# Nanobody designs against a bacterial RodZ-like C-terminal domain

The target was a RodZ-like C-terminal domain-containing protein from Bacteria; the sequence used may be one domain of it. The binder was a nanobody, a single antibody domain that reaches its target mostly through three loops, CDR1 to CDR3. All structures and binding outcomes here come from computer prediction; nothing was measured. Numbering runs sequentially along each chain shown, so it does not follow an antibody scheme.

Target sequence: MATPSPSEAVKRPQIPAKYVLTVSAQEDSWIKVSIDQGTPSEHTLKAGGQIRLEGQNGFNLLIGNAGGIRLNLDGKPVQVPGKRGEVVNLHLP

Starting design: QVQLVESGGGLVQAGGSLRLSCAASGFADSIEAMAWYRQAPGKEREWVAAIIIEFRETRYADSVKGRFTISRDNAKNTVYLQMNSLKPEDTAVYYCNVFVFSGSKPFRRYWGQGTQVTVSA

Co-folded model of the target and the binder:
């Protein structure tokens, strides 16, 4: 008779993020993000939406609406270049 | 062998229409977005319109909203700018711009050679 195993996750070692990027959408917005030069991820954000991204070396962003996105890197606001509606790229830090 | 070829520019009277084309070829990686910019003599290059390819989302500068329409050919990698109700202040060289993801250089920009649009009063 097999004993039921408790669902106990082995504590994984975590490498603390060197950088925390918070992306806040002021308008419906699309971004693509490459974290640490890795495979890009797509994020479609509704107005008021927010995501938190963690990296060791940095972020490359493609921002589908420069005026619709606010960025915060490690608690500090980051200027997004370009005009409202403009597609821009940005490398952080 | 990456190429962006703009065409469709010319001389037109105010109130007229032109259709610009931008054909992109030689891109091994996917094009993420395409945009039109313009530069009038003595002025900085300014953004006009963009299309985000994956989502088919379009965006326009305020100065052209309601007059210009960006669109994409279903055959891919060709983008158009339909310009209606043209004004003398639309006179500029119009440039095609693409954003490309490459594994070694994320979201790199490429520019075309430009096509002249001249709108006479």
């Amino acid at each position: 008779m097999a004993t039921p195993s408790p669902s106990e996750a082995v504590k994984r070692p975590q490498i603390p993020a060197k950088y925390v990027l918070t992306v806040s959408a002021q308008e419906d917005s699309w971004i693509k993000v490459s974290i640490d030069q890795g495979t890009p991820s797509e994020h479609t954000l509704k107005a008021g939406g927010q995501i938190r991204l963690e990296g060791q070396n940095g972020f490359n962003l493609l921002i589908g609406n420069a005026g619709g996105i606010r960025l915060n890197l490690d608690g500090k606001p980051v200027q997004v270049p370009g005009k409202r509606g403009e597609v821009v790229n940005l490398h952080l830090p | 062998q990456v190429q962006l070829v703009e065409s469709g520019g010319g001389l037109v009277q105010a109130g007229g229409s032109l259709r610009l084309s931008c054909a992109a070829s030689g891109f091994a990686d996917s094009i993420e977005a395409m945009a039109w910019y313009r530069q009038a003599p003595g002025k900085e290059r300014e953004w006009v319109a963009a299309i985000i390819i994956e989502f088919r989302e379009t965006r326009y500068a305020d100065s052209v909203k309601g007059r210009f329409t960006i669109s994409r050919d279903n055959a891919k990698n060709t983008v158009y700018l339909q310009m209606n109700s043209l004004k003398p202040e639309d006179t500029a060289v119009y440039y095609c711009n693409v954003f490309v993801f490459s594994g070694s250089k994320p979201f790199r920009r490429y520019w075309g050679q430009g096509t002249q649009v001249t709108v006479s009063a």

In its predicted pose, the starting design covered a face of the target made of strand residues (W30, K32, S34, N60, L61, L62, V88, N89) and nearby loops (P40, G64, G85 to V87). From CDR1, binder E32 paired with target K32. From CDR2, binder I52 and F55 lay against target W30, while binder E54 formed a second salt bridge with K32. CDR3 supplied the broadest contact, with binder F99 and F107 reaching the apolar residues around target L62. Framework residues Y37 and W47 met target G85 and E86.

Each design below changed the working design, meaning the best one so far. An edit was carried forward only if it was predicted to improve on it.

1. Design 1 made a single edit, F to L at position 99 in CDR3. It was predicted to be neutral, and the working design stayed as it was. The original F99 touched target L62, V87, V88 and N89, whereas L99 kept only L62. Elsewhere, binder E46 gained a salt bridge with target K83. Leucine is smaller than phenylalanine but still apolar, which may be enough beside L62.

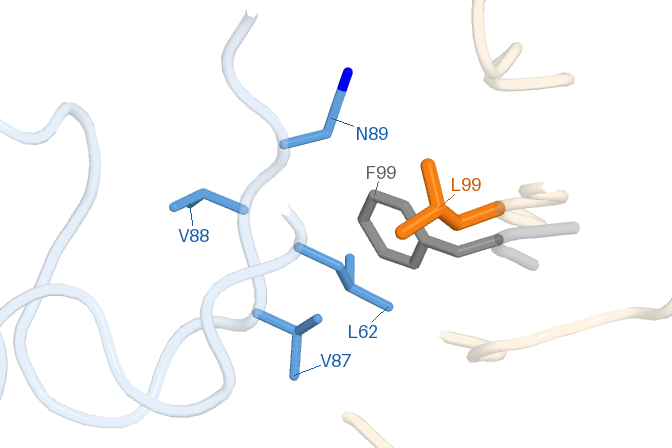
Close-up of F99L, with the old side chain in gray, the new one in orange, and target residues L62, V87, V88 and N89 in blue. Only one of the repeated predictions is pictured each time, with dashes for its possible hydrogen bonds; the text goes by what most predictions agree on, which may be fewer bonds.

2. Design 2 carried the edit E to V at position 54 in CDR2. Computed binding was essentially unchanged, so the edit was not kept. E54 had paired with target K32 but also sat near target E42, which carries the same negative charge. V54 gave up the salt bridge and only grazed E42. Losing an attraction and a repulsion together may have roughly cancelled out.

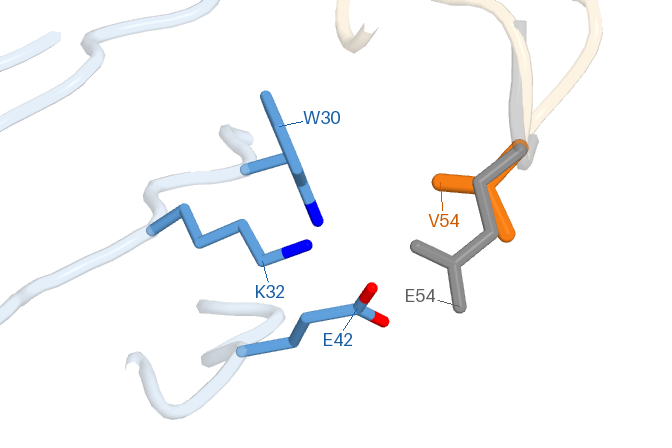
Close-up of E54V, with target residues W30, K32 and E42.

3. Design 3 combined F to H at position 55 in CDR2 with R to Y at position 109 in CDR3. The pair was predicted to be neutral and was set aside. H55 stayed against target W30, reached E42 as well, and hydrogen-bonded to both. Y109 had no steady contact, where R109 had hydrogen-bonded to the backbone of target V87. Further away, the salt bridge between binder E54 and target K32 was lost, while binder A33 gained contact with V87. These gains and losses may have balanced, but the two edits cannot be separated.

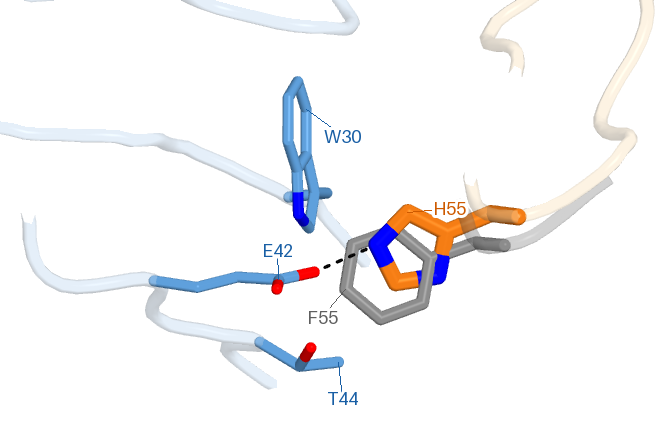
Close-up of F55H, with target residues W30, E42 and T44.

4. Design 4 returned to position 99 with F to R. This edit was predicted to be deleterious, and the working design did not change. R99 hydrogen-bonded to target N89 and to the backbone of V87, and it still rested on V87. It lost the contacts F99 had made with L62 and V88. The likely problem is a charged side chain where an apolar one had met apolar neighbors, a cost the new hydrogen bonds did not appear to cover.

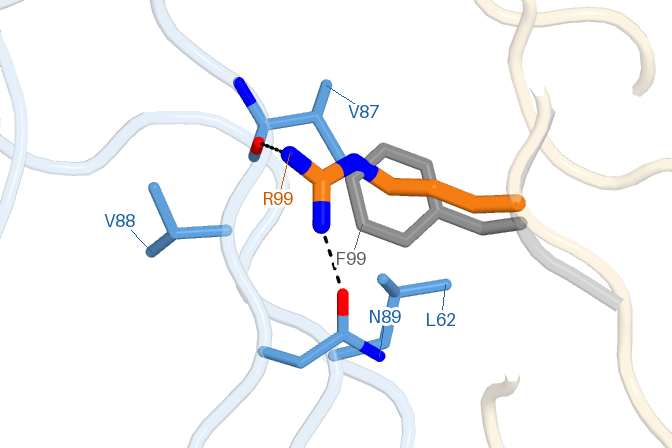
Close-up of F99R, with target residues L62, V87, V88 and N89.

5. Design 5 paired R to L at position 59 in CDR2 with F to M at position 107 in CDR3. Computed binding went down, and neither edit was kept. R59 had only loose contact near target G64, N65 and G85, and L59 was no better anchored. F107 had spread over target K32, P40, N60, L61 and L62; M107 held on to L62 and N89, including the backbone hydrogen bond to N89. The narrower coverage at 107 is a plausible cause, though L59 may have contributed.

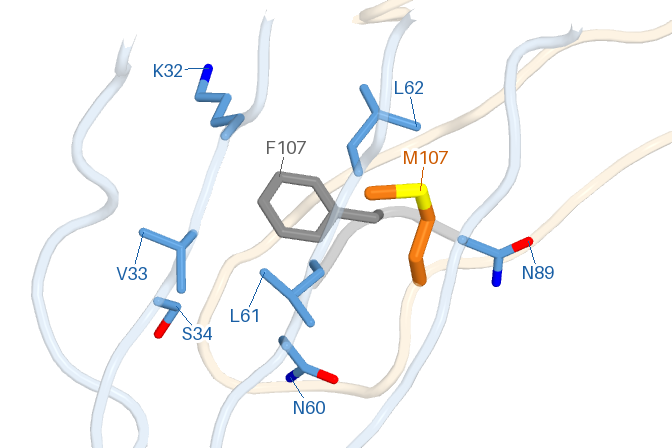
Close-up of F107M, with target residues K32, V33, S34, N60, L61, L62 and N89.

6. Design 6 again used R to L at position 59, this time with F to V at position 101 in CDR3. The combination was predicted to be deleterious and was dropped. L59 now rested on target G64. F101 had lain against target P40, which the smaller V101 only brushed. That lost contact may have mattered, but with two edits made together the blame cannot be assigned.

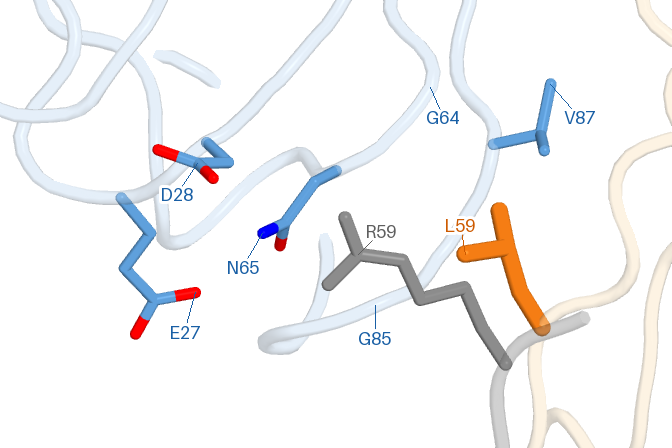
Close-up of R59L, with target residues E27, D28, G64, N65, G85 and V87.

7. Design 7 tested R to H at position 59 on its own. It was predicted to be beneficial, and H59 became part of the working design. Where R59 had made only loose contact, H59 settled against target G85. Nearby, binder A33 gained contact with target V87 and binder I52 with G64. A compact, polar ring may suit this glycine-lined edge better than a long, charged chain.

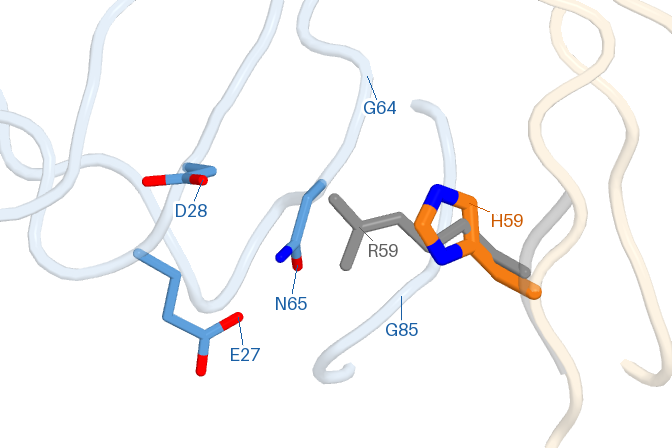
Close-up of R59H, with target residues E27, D28, G64, N65 and G85.

8. Design 8 made the edit S to T at position 104 in CDR3. Computed binding stayed level, and the working design kept its serine. Both S104 and T104 came only loosely near target Q37. The two side chains are similar in size and polarity, so a small effect at such a marginal contact is unsurprising.

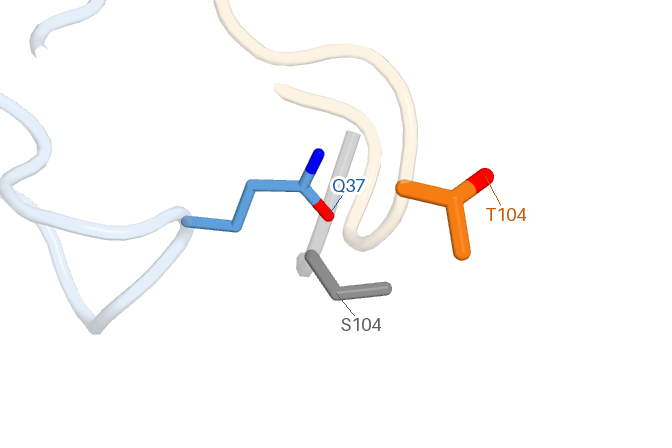
Close-up of S104T, with target residue Q37.

9. Design 9 repeated F to R at position 99, now in the working design that contained H59. The edit was predicted to be strongly deleterious and was rejected. This time the binder as a whole took a different pose, with R99 only skimming target E86, V87, V88 and N89. Placing a charge where F99 had met apolar residues again offers a reasonable explanation, although the shifted pose makes individual contacts hard to compare.

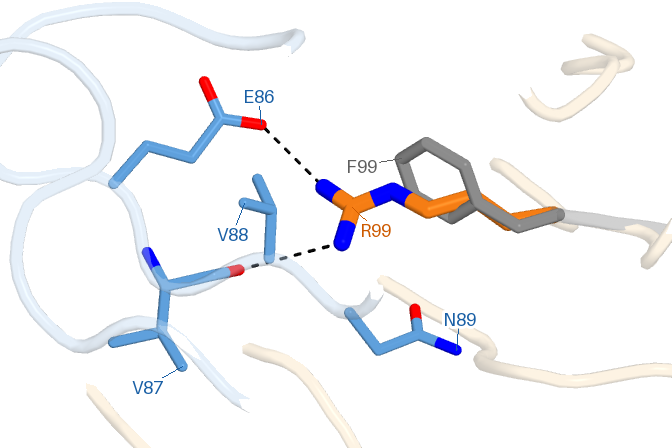
Close-up of F99R, with the old binder laid onto the new pose and target residues E86, V87, V88 and N89.

10. Design 10 changed H to L at position 59. Computed binding went down sharply, so H59 remained. L59 still rested on target G85, but binder I52 lost its contact with target G64. The surviving G85 contact shows that touching this glycine was not sufficient. Leucine lacks the polarity of histidine, which may be what this spot rewards.

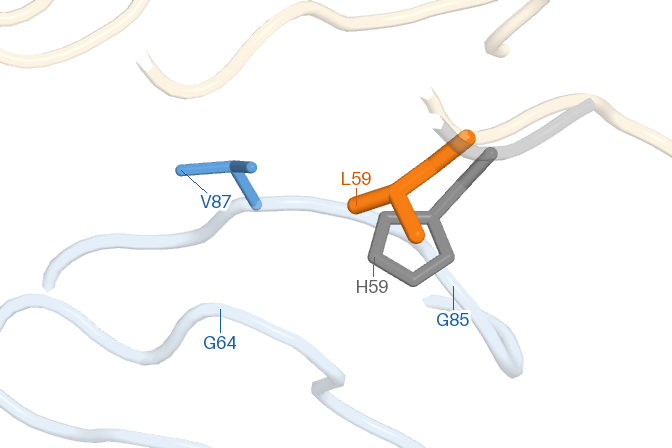
Close-up of H59L, with target residues G64, G85 and V87.

11. Design 11 carried F to L at position 55 in CDR2. The edit was predicted to be beneficial, and L55 joined the working design. F55 had touched both target W30 and E42, while L55 kept only W30. Elsewhere, binder R109 lost its hydrogen bond to the backbone of V87, so the contact list alone does not explain the gain. One possibility is that a smaller apolar side chain can cover W30 without pressing against the charged E42.

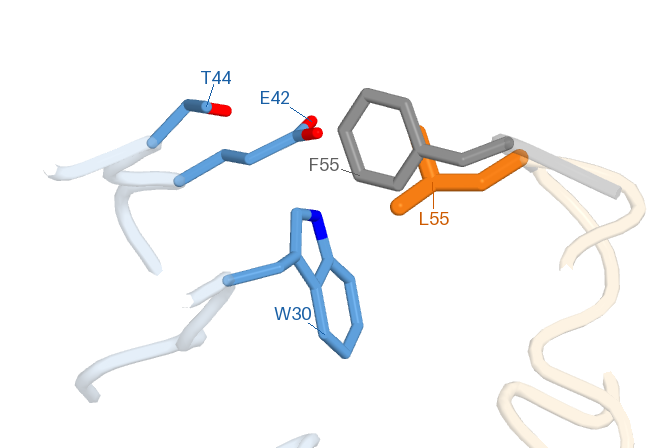
Close-up of F55L, with target residues W30, E42 and T44.

12. Design 12 made the edit A to L at position 33 in CDR1. It was predicted to be strongly deleterious, and A33 was retained. A33 had rested against target V87. With L33, the prediction gave no placement reliable enough to read contacts from. The larger leucine may simply have been too bulky for the space the alanine occupied.

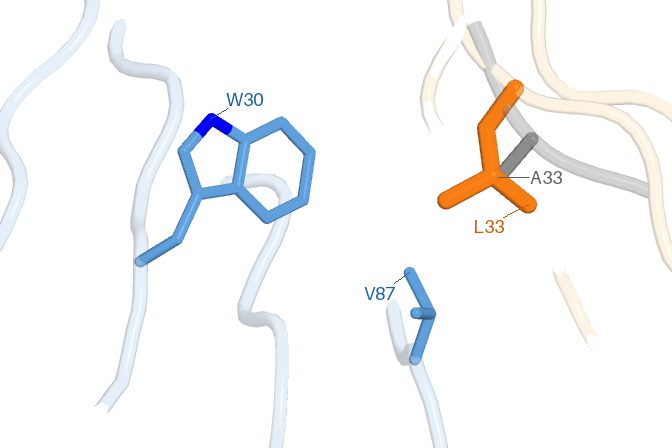
Close-up of A33L, with target residues W30 and V87.

13. Design 13 replaced I with Y at position 52 in CDR2. Computed binding fell by a large margin, and the edit was discarded. Y52 kept the contacts of I52 with target W30, G64 and V87, and added a hydrogen bond to the backbone of G64. However, binder H59 lost its own hydrogen bonds to the backbones of G64 and G85. The bulkier tyrosine may have disturbed its neighbor.

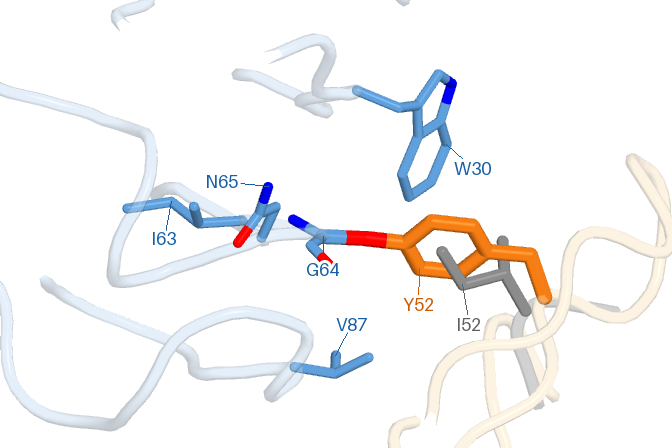
Close-up of I52Y, with target residues W30, I63, G64, N65 and V87.

14. Design 14 joined F to K at position 99 with P to T at position 106, both in CDR3. Together they were predicted to be strongly deleterious, and neither was kept. F99 had met target L62, V87, V88 and N89, and P106 had met S34 and N60. The new model was too uncertain to show what replaced those contacts. A positive charge at 99 is a likely contributor, but the role of T106 remains unknown.

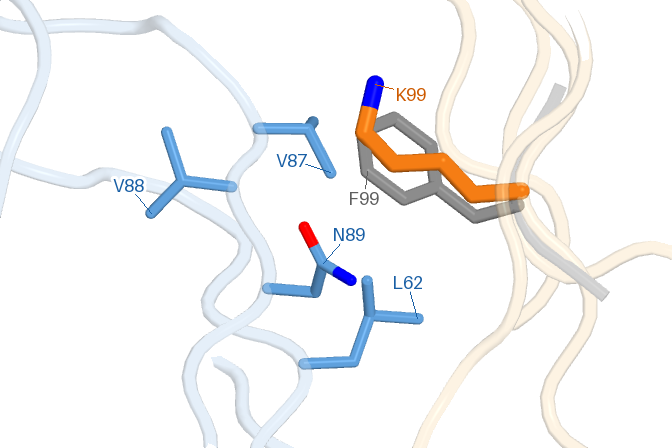
Close-up of F99K, laid onto the earlier design's pose, with target residues L62, V87, V88 and N89.

15. Design 15 combined E to F at position 54 in CDR2 with F to L at position 101 in CDR3. The pair was predicted to be deleterious, leaving the working design unchanged. F54 lay over target W30, K32 and E42 but could not form the salt bridge E54 had made with K32. L101 kept its contact with P40. Binder H59 also lost its hydrogen bonds to the backbones of G64 and G85. A large apolar ring beside two charged residues may have been a poor match, but the edits were not tested separately.

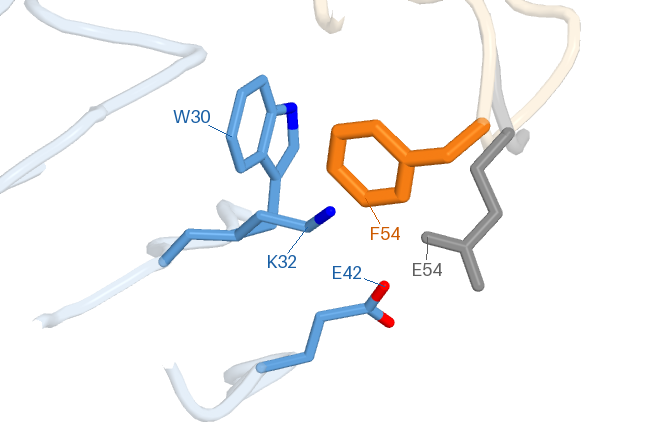
Close-up of E54F, with target residues W30, K32 and E42.

16. Design 16 changed L to Y at position 55. Computed binding went down, so L55 stayed. Y55 remained on target W30 and gained both contact and a hydrogen bond with E42, while binder I52 lost its contact with G64. The extra hydrogen bond evidently did not pay for itself in the prediction, perhaps because the larger, more polar side chain suited this spot less well.

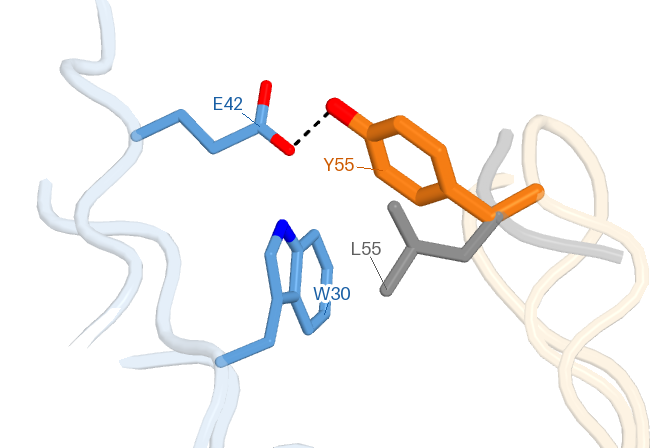
Close-up of L55Y, with target residues W30 and E42.

17. Design 17 made two edits, L to I at position 55 and P to I at position 106. Together they were predicted to be beneficial, and both entered the working design. I55 stayed on target W30, just as L55 had. I106 kept the contact with N60 but lost the one with S34, which binder F101 now touched instead. Binder K105 gained contact with Q37, and R109 gained a hydrogen bond to N89. These added CDR3 contacts may have helped, but the benefit cannot be credited to either edit alone.

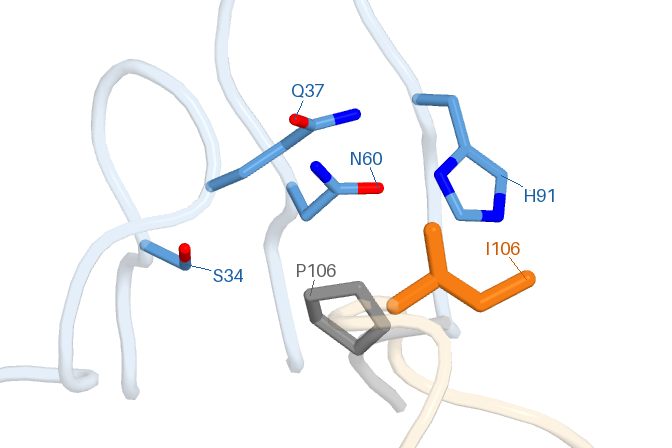
Close-up of P106I, with target residues S34, Q37, N60 and H91.

18. Design 18 tried F to I at position 99. It was predicted to be neutral, and F99 was kept. I99 held on to target L62 but gave up V87, V88 and N89. Like leucine, isoleucine is smaller than phenylalanine yet still apolar, which may again have been enough.

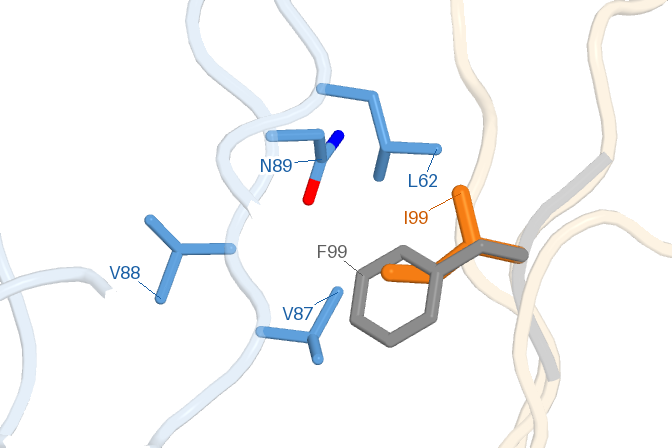
Close-up of F99I, with target residues L62, V87, V88 and N89.

19. Design 19 made the edit F to Y at position 107. Computed binding was about level, and the working design kept F107. Y107 preserved every contact of the original, including the backbone hydrogen bond to target N89. Elsewhere, binder E32 lost contact with L62 and A33 with V87. Tyrosine keeps the aromatic ring of phenylalanine, which probably explains why so little changed at this position.

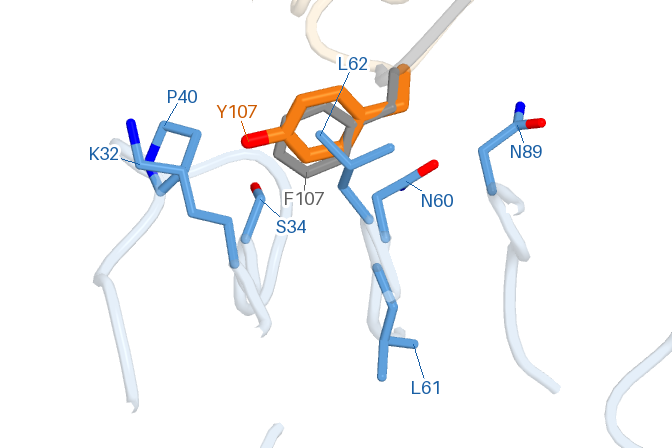
Close-up of F107Y, with target residues K32, S34, P40, N60, L61, L62 and N89.

The overall best was therefore the product of design 17, which differs from the start by R59H, F55I and P106I. It was predicted to bind far better than the starting design.

Final design: QVQLVESGGGLVQAGGSLRLSCAASGFADSIEAMAWYRQAPGKEREWVAAIIIEIRETHYADSVKGRFTISRDNAKNTVYLQMNSLKPEDTAVYYCNVFVFSGSKIFRRYWGQGTQVTVSA

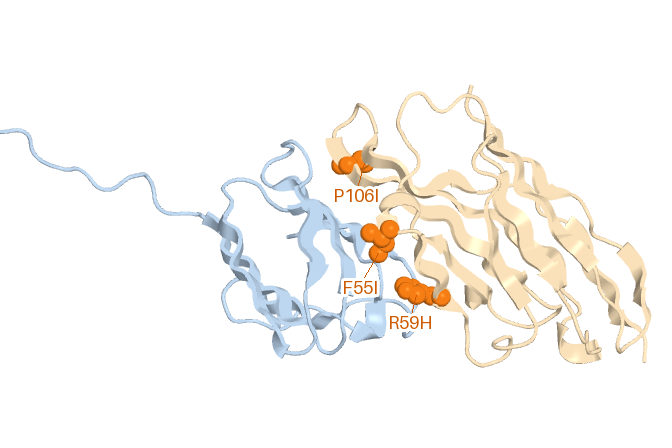
The whole final complex, with the target in pale blue, the binder in pale orange, and the side chains that differ from the start as orange spheres.

## What this target wants from a binder

The predictions favor an apolar side chain at binder position 99, facing target L62. Phenylalanine, leucine and isoleucine were about equal there, while arginine lost twice and lysine lost alongside a second edit. At 107, an aromatic ring spanning K32 to L62 looks best: tyrosine matched phenylalanine, and methionine appeared only in a losing pair.

In CDR2, position 55 favors a modest aliphatic side chain over W30. Leucine improved on phenylalanine and tyrosine lost to leucine, while isoleucine's share in its winning pair is unresolved. Position 59 favors histidine beside G64 and G85, with leucine clearly worse. Neighboring positions 52 and 33 favor keeping isoleucine and alanine, since the one larger residue tried at each was strongly unfavorable.

Other positions are less settled. E54 can pair with K32, but valine did about as well. Isoleucine at 106 is promising, though tested only with I55. Replacing F101 with a smaller residue lost both times, but always alongside another edit. E32, Y37 and W47 kept their places in the interface without being tested.

The main things to avoid are a positive charge at 99, added bulk at 33 or 52, and the assumption that a new hydrogen bond is always worth having. Several designs gained one and were still predicted to bind less well.